Interviewer: The target is an N-acetyltransferase from Paracoccus: MPDYHFRPVDRDDLPMLAEWLRDPLVAEWWPVPDHQLTLVTEDLDRAVMRQFIALHGEKPVGYAQCYPAHHWPAPHFHDLPPDTIAIDVFGAPEGRGHGGAWLRALGDLLLRETSLLVIDPSPDNRRAIRAYEKAGFTGDTVRLDSEGQSVRIMTRLR

The starting design is a nanobody: QLQLVESGGGLVQAGGSMRLSCAASGTIIKYRMGWHRQAPGKQRELVARILVDYINYDDSVKGRFTISRDNTKNTVYLQMNSLKVEDTAVYYCAAAEMRIGIGSYGIVYWGQGTQVTVSS

Modelled complex:
């Protein structure tokens, strides 16, 4: 059994996260690494945004953040249950190909708190979609987000 | 509360050029800025967007339209060249508080729109 666990992000993690965000495979979908790091840093002071380092043993393998899906305007989530938790993730370069496993473990923990999880990749992000399917997310509905961009709505039930 | 005001629209012949401007009431550096358009009877669609130097264009306008920004003037521009009748629409400026990833959540501020009409 893989030994995945999660701890809150703290400011000492920011240099490592900066390096992860500069990975071209991450930056393709989380564009402008310095801007993304600024947003991650600002969210450290924002309790509604829960931010985690995923660990395999003692090794950091990924970053996850989650928030109540209805906290901010999100037309693509409009019909989801009120307790839905939304998740965004990126992986460490050394953890490529294993994102499905740790995201599944995170989902198991979060589903103790809520009935539904949602994740909303670009329909063109096929690597992410495969990892999310391995993590137990399903759904092929494509909707427009707040900026009119296509996102695929993938959900996981308790 | 960010306010956006578009200008530069009007009537132009096919093959012509036009430059739209969007003036913001405050700093735009942290926002993903964009131009969208809505033709009669159609849904609003993305035309172009820019976050710092990261730029996306709809396929229908690639090579013809250029988005740019001037952070010191809090203004974003859309240069439209080789205009076609199908480019006729109301063009809207948008500023999105991009939170993380590709899927957008948070507040999106919209301008009032400016009409672009391309005649044959």

How does it sit?

Designer: Every structure and outcome here is computed, with binding judged from predicted interfaces rather than measured. Numbering is sequential along each chain. The binder's Arg32 and Arg49 form salt bridges with target Glu147, while CDR2 covers target Val32. In CDR3, Ile100, Ile102 and Tyr105 meet the target's Trp30, Trp29 and Trp72, respectively.

Interviewer: What does the first step, I102F with S104P, do to the binder?

Designer: Ile102 starts against target Trp29, and Ser104 hydrogen-bonds to target Asp145 and Glu147. The modelled interface improves, making this the parent sequence. Phe102 meets target Gln149, Pro104 rests on both acids without those bonds, and Gly101 gains a backbone hydrogen bond to target Gln36. Proline may stiffen the loop usefully, but neither mutation can be credited alone.

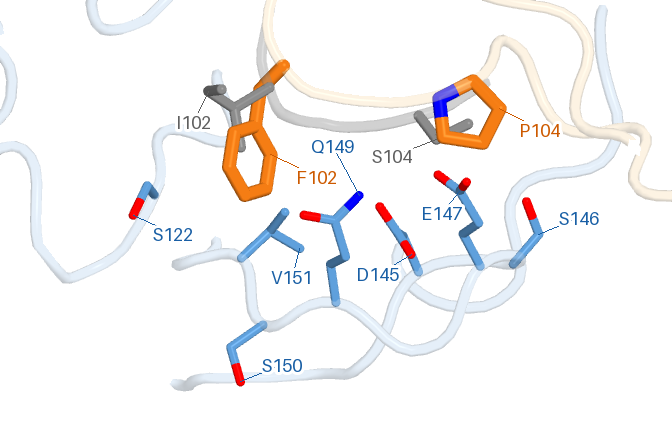
I102F and S104P near target Asp145, Glu147 and Gln149, with old side chains gray, new ones orange and target residues blue. Only one of the repeated predictions is pictured each time, with dashes for its possible hydrogen bonds; only those that persist from model to model count as bonds in the text.

Interviewer: What about A96Y?

Designer: Ala96 lies against target Glu147. The modelled interface deteriorates sharply, and no reliable pose emerges. There is probably too little room for an aromatic ring.

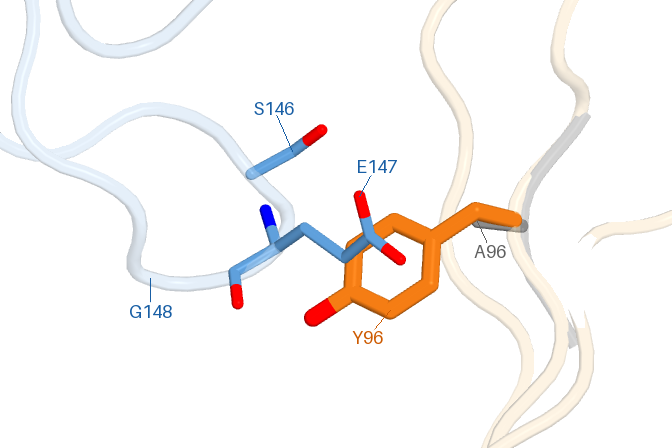
A96Y overlaid on the parent pose, near target Ser146 and Glu147.

Interviewer: And A96N with I100Q?

Designer: Ala96 touches target Glu147, and Ile100 sits among target Trp30, Leu39, Val40 and Gln65. The modelled interface deteriorates, leaving the placement uncertain. A polar amide may suit that largely hydrophobic patch poorly, though Asn96 could also be responsible.

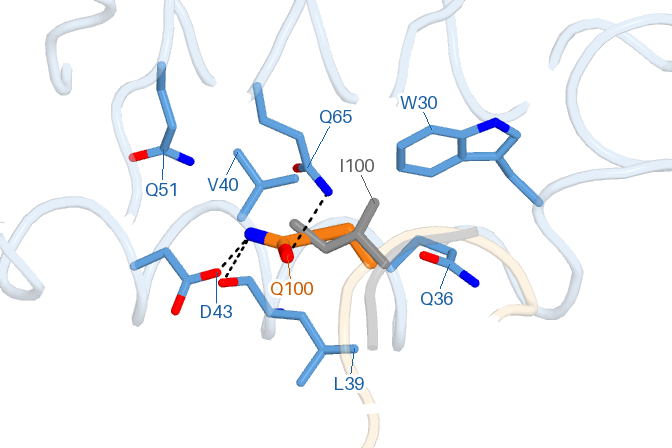
I100Q among target Trp30, Leu39, Val40 and Gln65.

Interviewer: What happens with R99D?

Designer: Arg99 only grazes target Leu39 in this parent. Reversing its charge makes the modelled interface deteriorate badly, with no dependable pose. That faint contact doesn't explain it, but the site's many acids may repel aspartate.

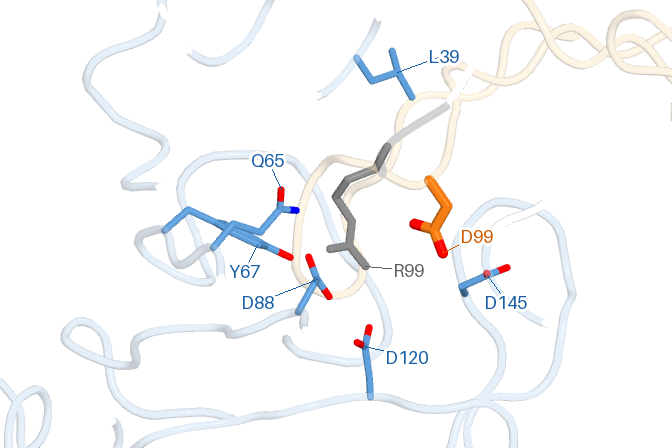
R99D overlaid on the parent pose, near target Leu39, Asp88 and Asp120.

Interviewer: How about K30D with Y105F?

Designer: The binder's Lys30, in CDR1, brushes target His35, while Tyr105 skims target Trp72 and Pro73. The modelled interface deteriorates greatly, and the pose is unresolved. Either the added negative charge or the missing hydroxyl might be responsible.

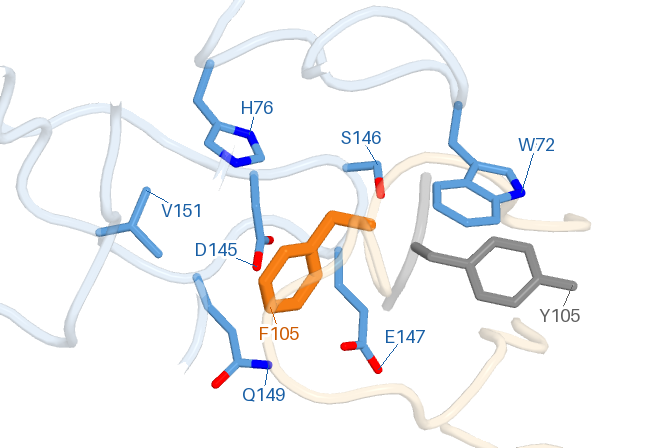
Y105F overlaid on the parent pose, near target Trp72 and Ser146.

Interviewer: What does I107V do?

Designer: Ile107 has marginal contact with target Pro73. A large deterioration of the modelled interface follows, without a trustworthy pose. The contacts don't explain why one carbon matters so much.

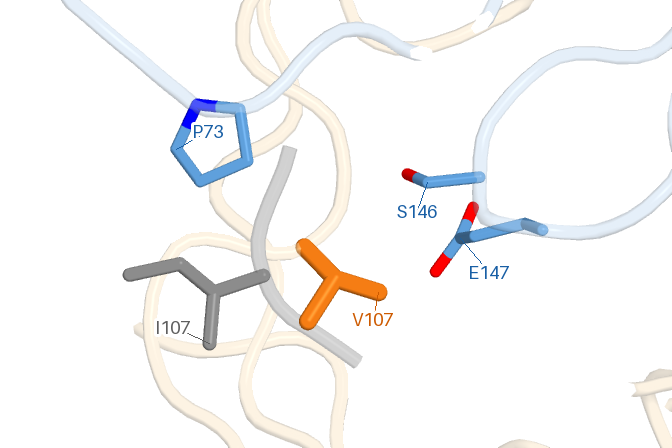
I107V near target Pro73, Ser146 and Glu147.

Interviewer: And next door, G106R?

Designer: Gly106 lightly touches target Pro73 and Ser146. The modelled interface deteriorates severely, and the binder cannot be placed with confidence. The loop may need glycine's small size or backbone freedom.

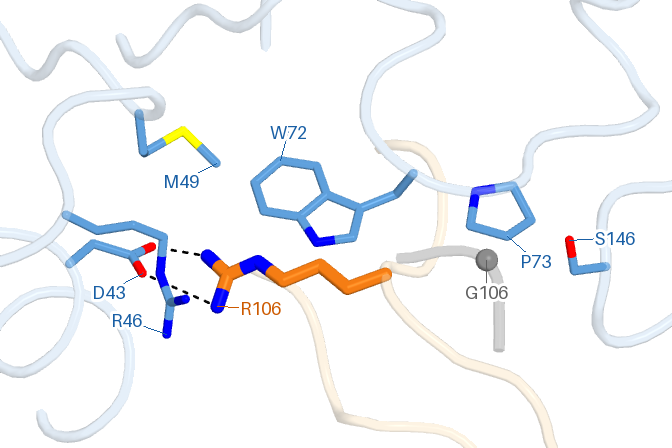
G106R near target Trp72, Pro73 and Ser146.

Interviewer: What about G101L?

Designer: Gly101 hydrogen-bonds through its backbone to target Gln36. With leucine, the modelled interface deteriorates. That bond disappears, and Leu101 scarcely reaches target Asp88, suggesting that its bulk displaces the loop.

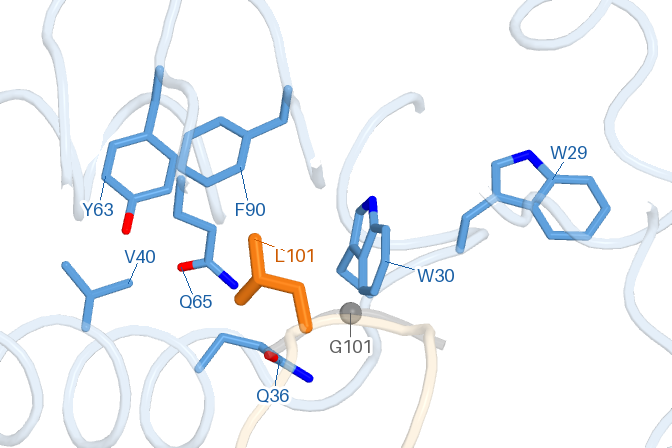
G101L near target Trp30, Gln36 and Val40.

Interviewer: How does I100P fare?

Designer: Ile100 occupies the target patch of Trp30, Leu39, Val40 and Gln65. The modelled interface improves greatly, and this becomes the parent sequence. Pro100 keeps those partners, adds target Asp43 and makes a backbone hydrogen bond to Gln65. Phe102 now reaches target Trp29, while Tyr105 bonds to Asp43 and leans on target Arg46. Proline probably fixes a favorable bend while preserving nonpolar packing.

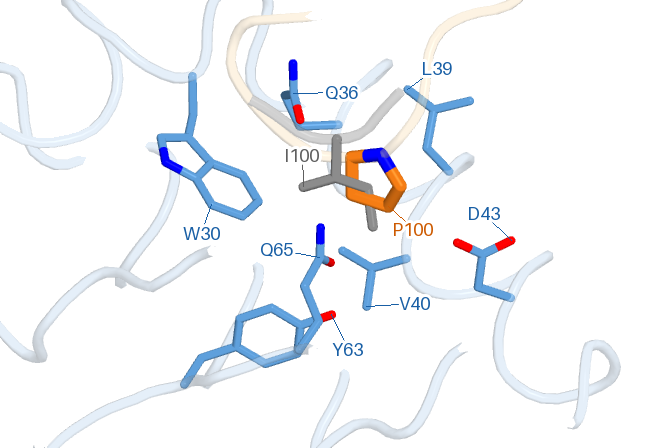
I100P among target Trp30, Leu39, Val40, Asp43 and Gln65.

Interviewer: What comes of K30H with F102M?

Designer: The binder's Lys30 now forms a salt bridge with target Glu42, and Phe102 contacts target Trp29, Ser122 and Gln149. The modelled interface deteriorates markedly. His30 makes only a hydrogen bond to Glu42, and Met102 lies against target Trp29 and Pro31. Losing the charge pair, the broad ring or both could explain it.

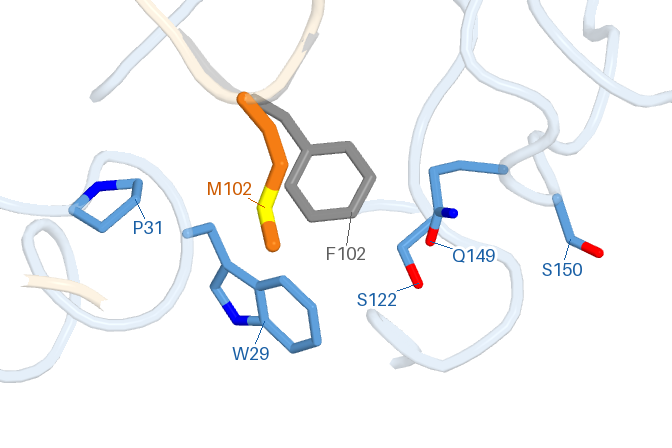
F102M near target Trp29, Pro31, Ser122 and Gln149.

Interviewer: And P100R?

Designer: Pro100 nestles against target Trp30, Leu39 and Val40. Here the modelled interface deteriorates steeply. Arg100 forms a salt bridge with target Asp43, but leaves the hydrophobic patch and approaches the target's positive Arg46. Binder Arg99 also loses a salt bridge to target Asp88. One new charge pair apparently cannot repay those costs.

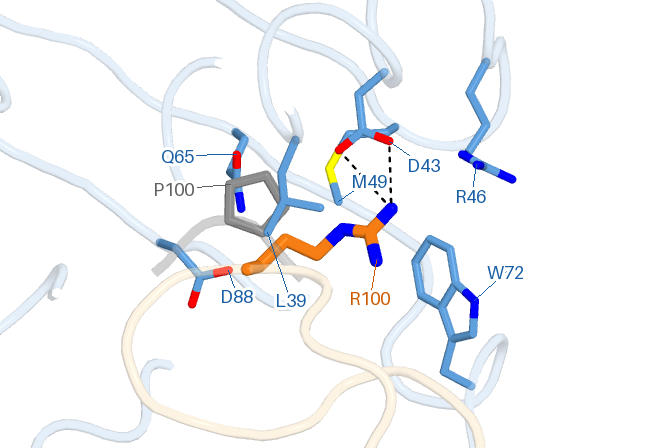
P100R near target Asp43, Arg46 and Met49.

Interviewer: What about the step pairing R99F with G101A?

Designer: Arg99 rests on target Tyr67 and pairs with target Asp88 and Asp120, while Gly101 bonds to target Gln36. The modelled interface deteriorates heavily, and the pose shifts. Phe99 meets target Trp72, and Ala101 takes Pro100's place against target Leu39 and Val40. Losing the salt bridges may let the loop slip, though the added methyl could contribute.

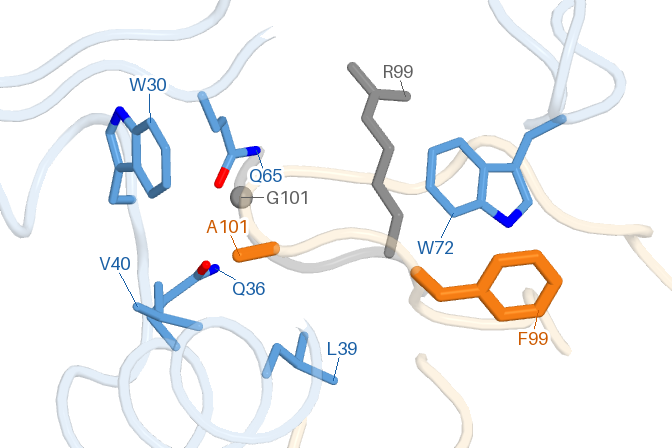
R99F and G101A near target Leu39, Val40 and Trp72, with the old binder overlaid on the new pose.

Interviewer: What does Y105E do?

Designer: Tyr105 hydrogen-bonds to target Asp43 and Arg46 and lies against target Met49 and Trp72. The modelled interface deteriorates sharply. Glu105 retains just a glancing contact with Trp72. It probably cannot replace the ring's packing, and Asp43 may repel it.

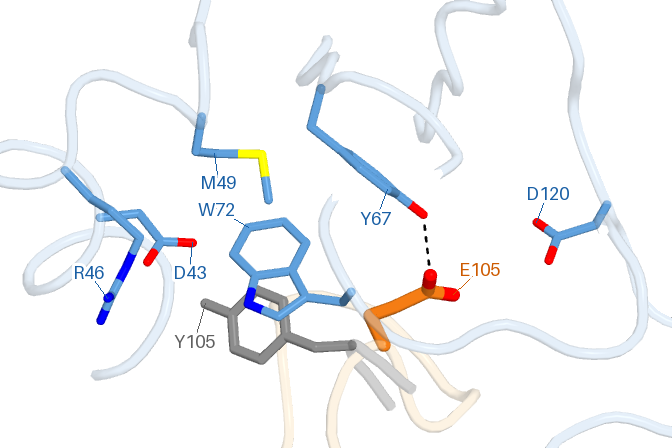
Y105E near target Asp43, Arg46, Met49 and Trp72.

Interviewer: How about G101S?

Designer: Gly101 supplies the backbone bond to target Gln36. With serine, the modelled interface deteriorates greatly. The bond survives and Ser101 adds contacts with target Trp30 and Asp88, although Tyr105 stops packing against target Arg46. Those changes hardly explain the size of the loss. As with leucine, a side chain may disturb the loop's shape.

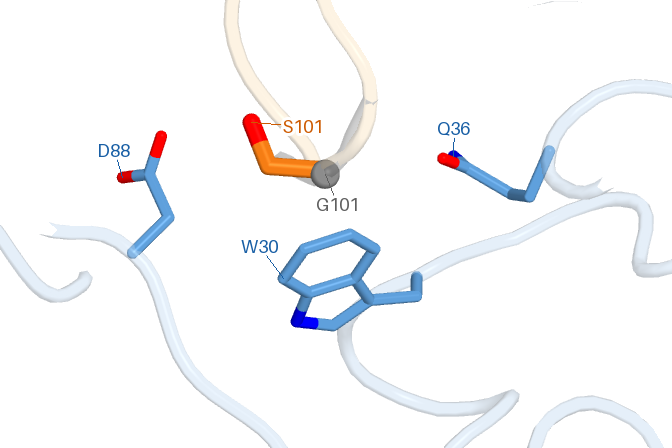
G101S beside target Trp30, Gln36 and Asp88.

Interviewer: And P100R together with Y105S?

Designer: Pro100 fills the patch around target Trp30, and Tyr105 spans target Asp43, Arg46, Met49 and Trp72. The modelled interface deteriorates badly as the binder shifts. Arg100 again pairs with Asp43 close to Arg46, Ser105 bonds to target Ser146, and binder Arg49 loses its salt bridge to target Glu147. Removing both rings likely unseats CDR3.

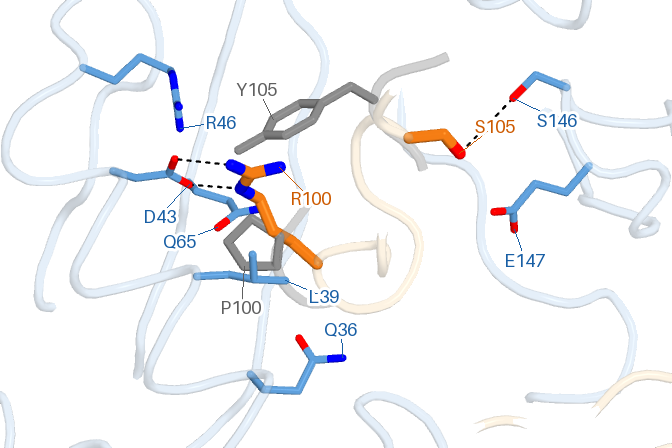
P100R and Y105S near target Asp43, Arg46 and Ser146.

Interviewer: What happens with G106V and I107L?

Designer: Gly106 makes a backbone hydrogen bond to target Ser146, and Ile107 rests on target Trp72. The modelled interface deteriorates severely. Val106 contacts Trp72 instead of Ser146, Leu107 merely brushes target Pro73, and Tyr105 loses target Met49. Crowding at 106 is plausible, but either mutation could be responsible.

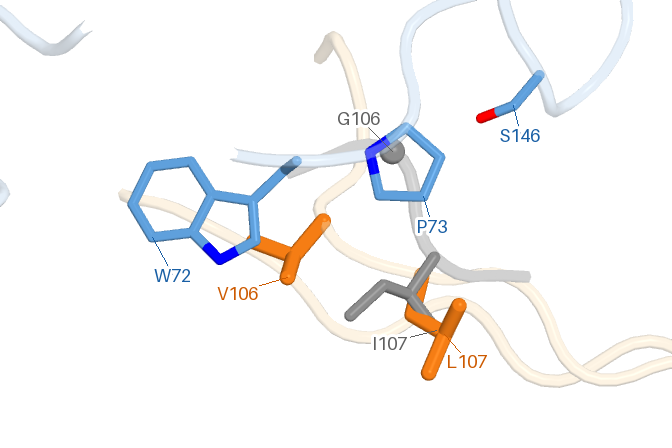
G106V and I107L near target Trp72, Pro73 and Ser146.

Interviewer: Which design comes out best?

Designer: The one carrying I100P, I102F and S104P, whose modelled interface is confidently predicted and greatly improved over the start: QLQLVESGGGLVQAGGSMRLSCAASGTIIKYRMGWHRQAPGKQRELVARILVDYINYDDSVKGRFTISRDNTKNTVYLQMNSLKVEDTAVYYCAAAEMRPGFGPYGIVYWGQGTQVTVSS

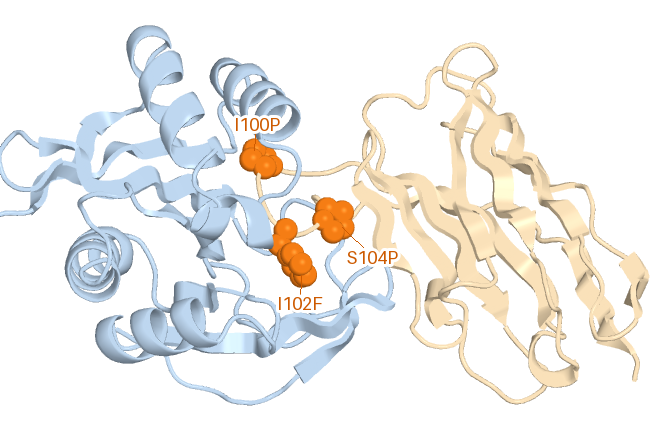
The final complex, with the target pale blue, the binder pale orange and side chains changed from the start as orange spheres.

Interviewer: So what does this target want from a binder?

Designer: The predictions favor a CDR3 with compact, nonpolar Pro100 against target Trp30, Leu39 and Val40, and Tyr105 offering both a ring and a hydroxyl around target Asp43, Arg46 and Trp72. Phe102 and Pro104 are favored as a pair. Positive side chains match the target's acids: Arg99 meets Asp88 and Asp120, Lys30 meets Glu42, and the unvaried Arg32 and Arg49 meet Glu147.

They also favor keeping the binder's Ala96 small, glycine at 101 and 106, and isoleucine at 107. They disfavor acids at 99 and 105, and arginine at 100, even though it gains a salt bridge.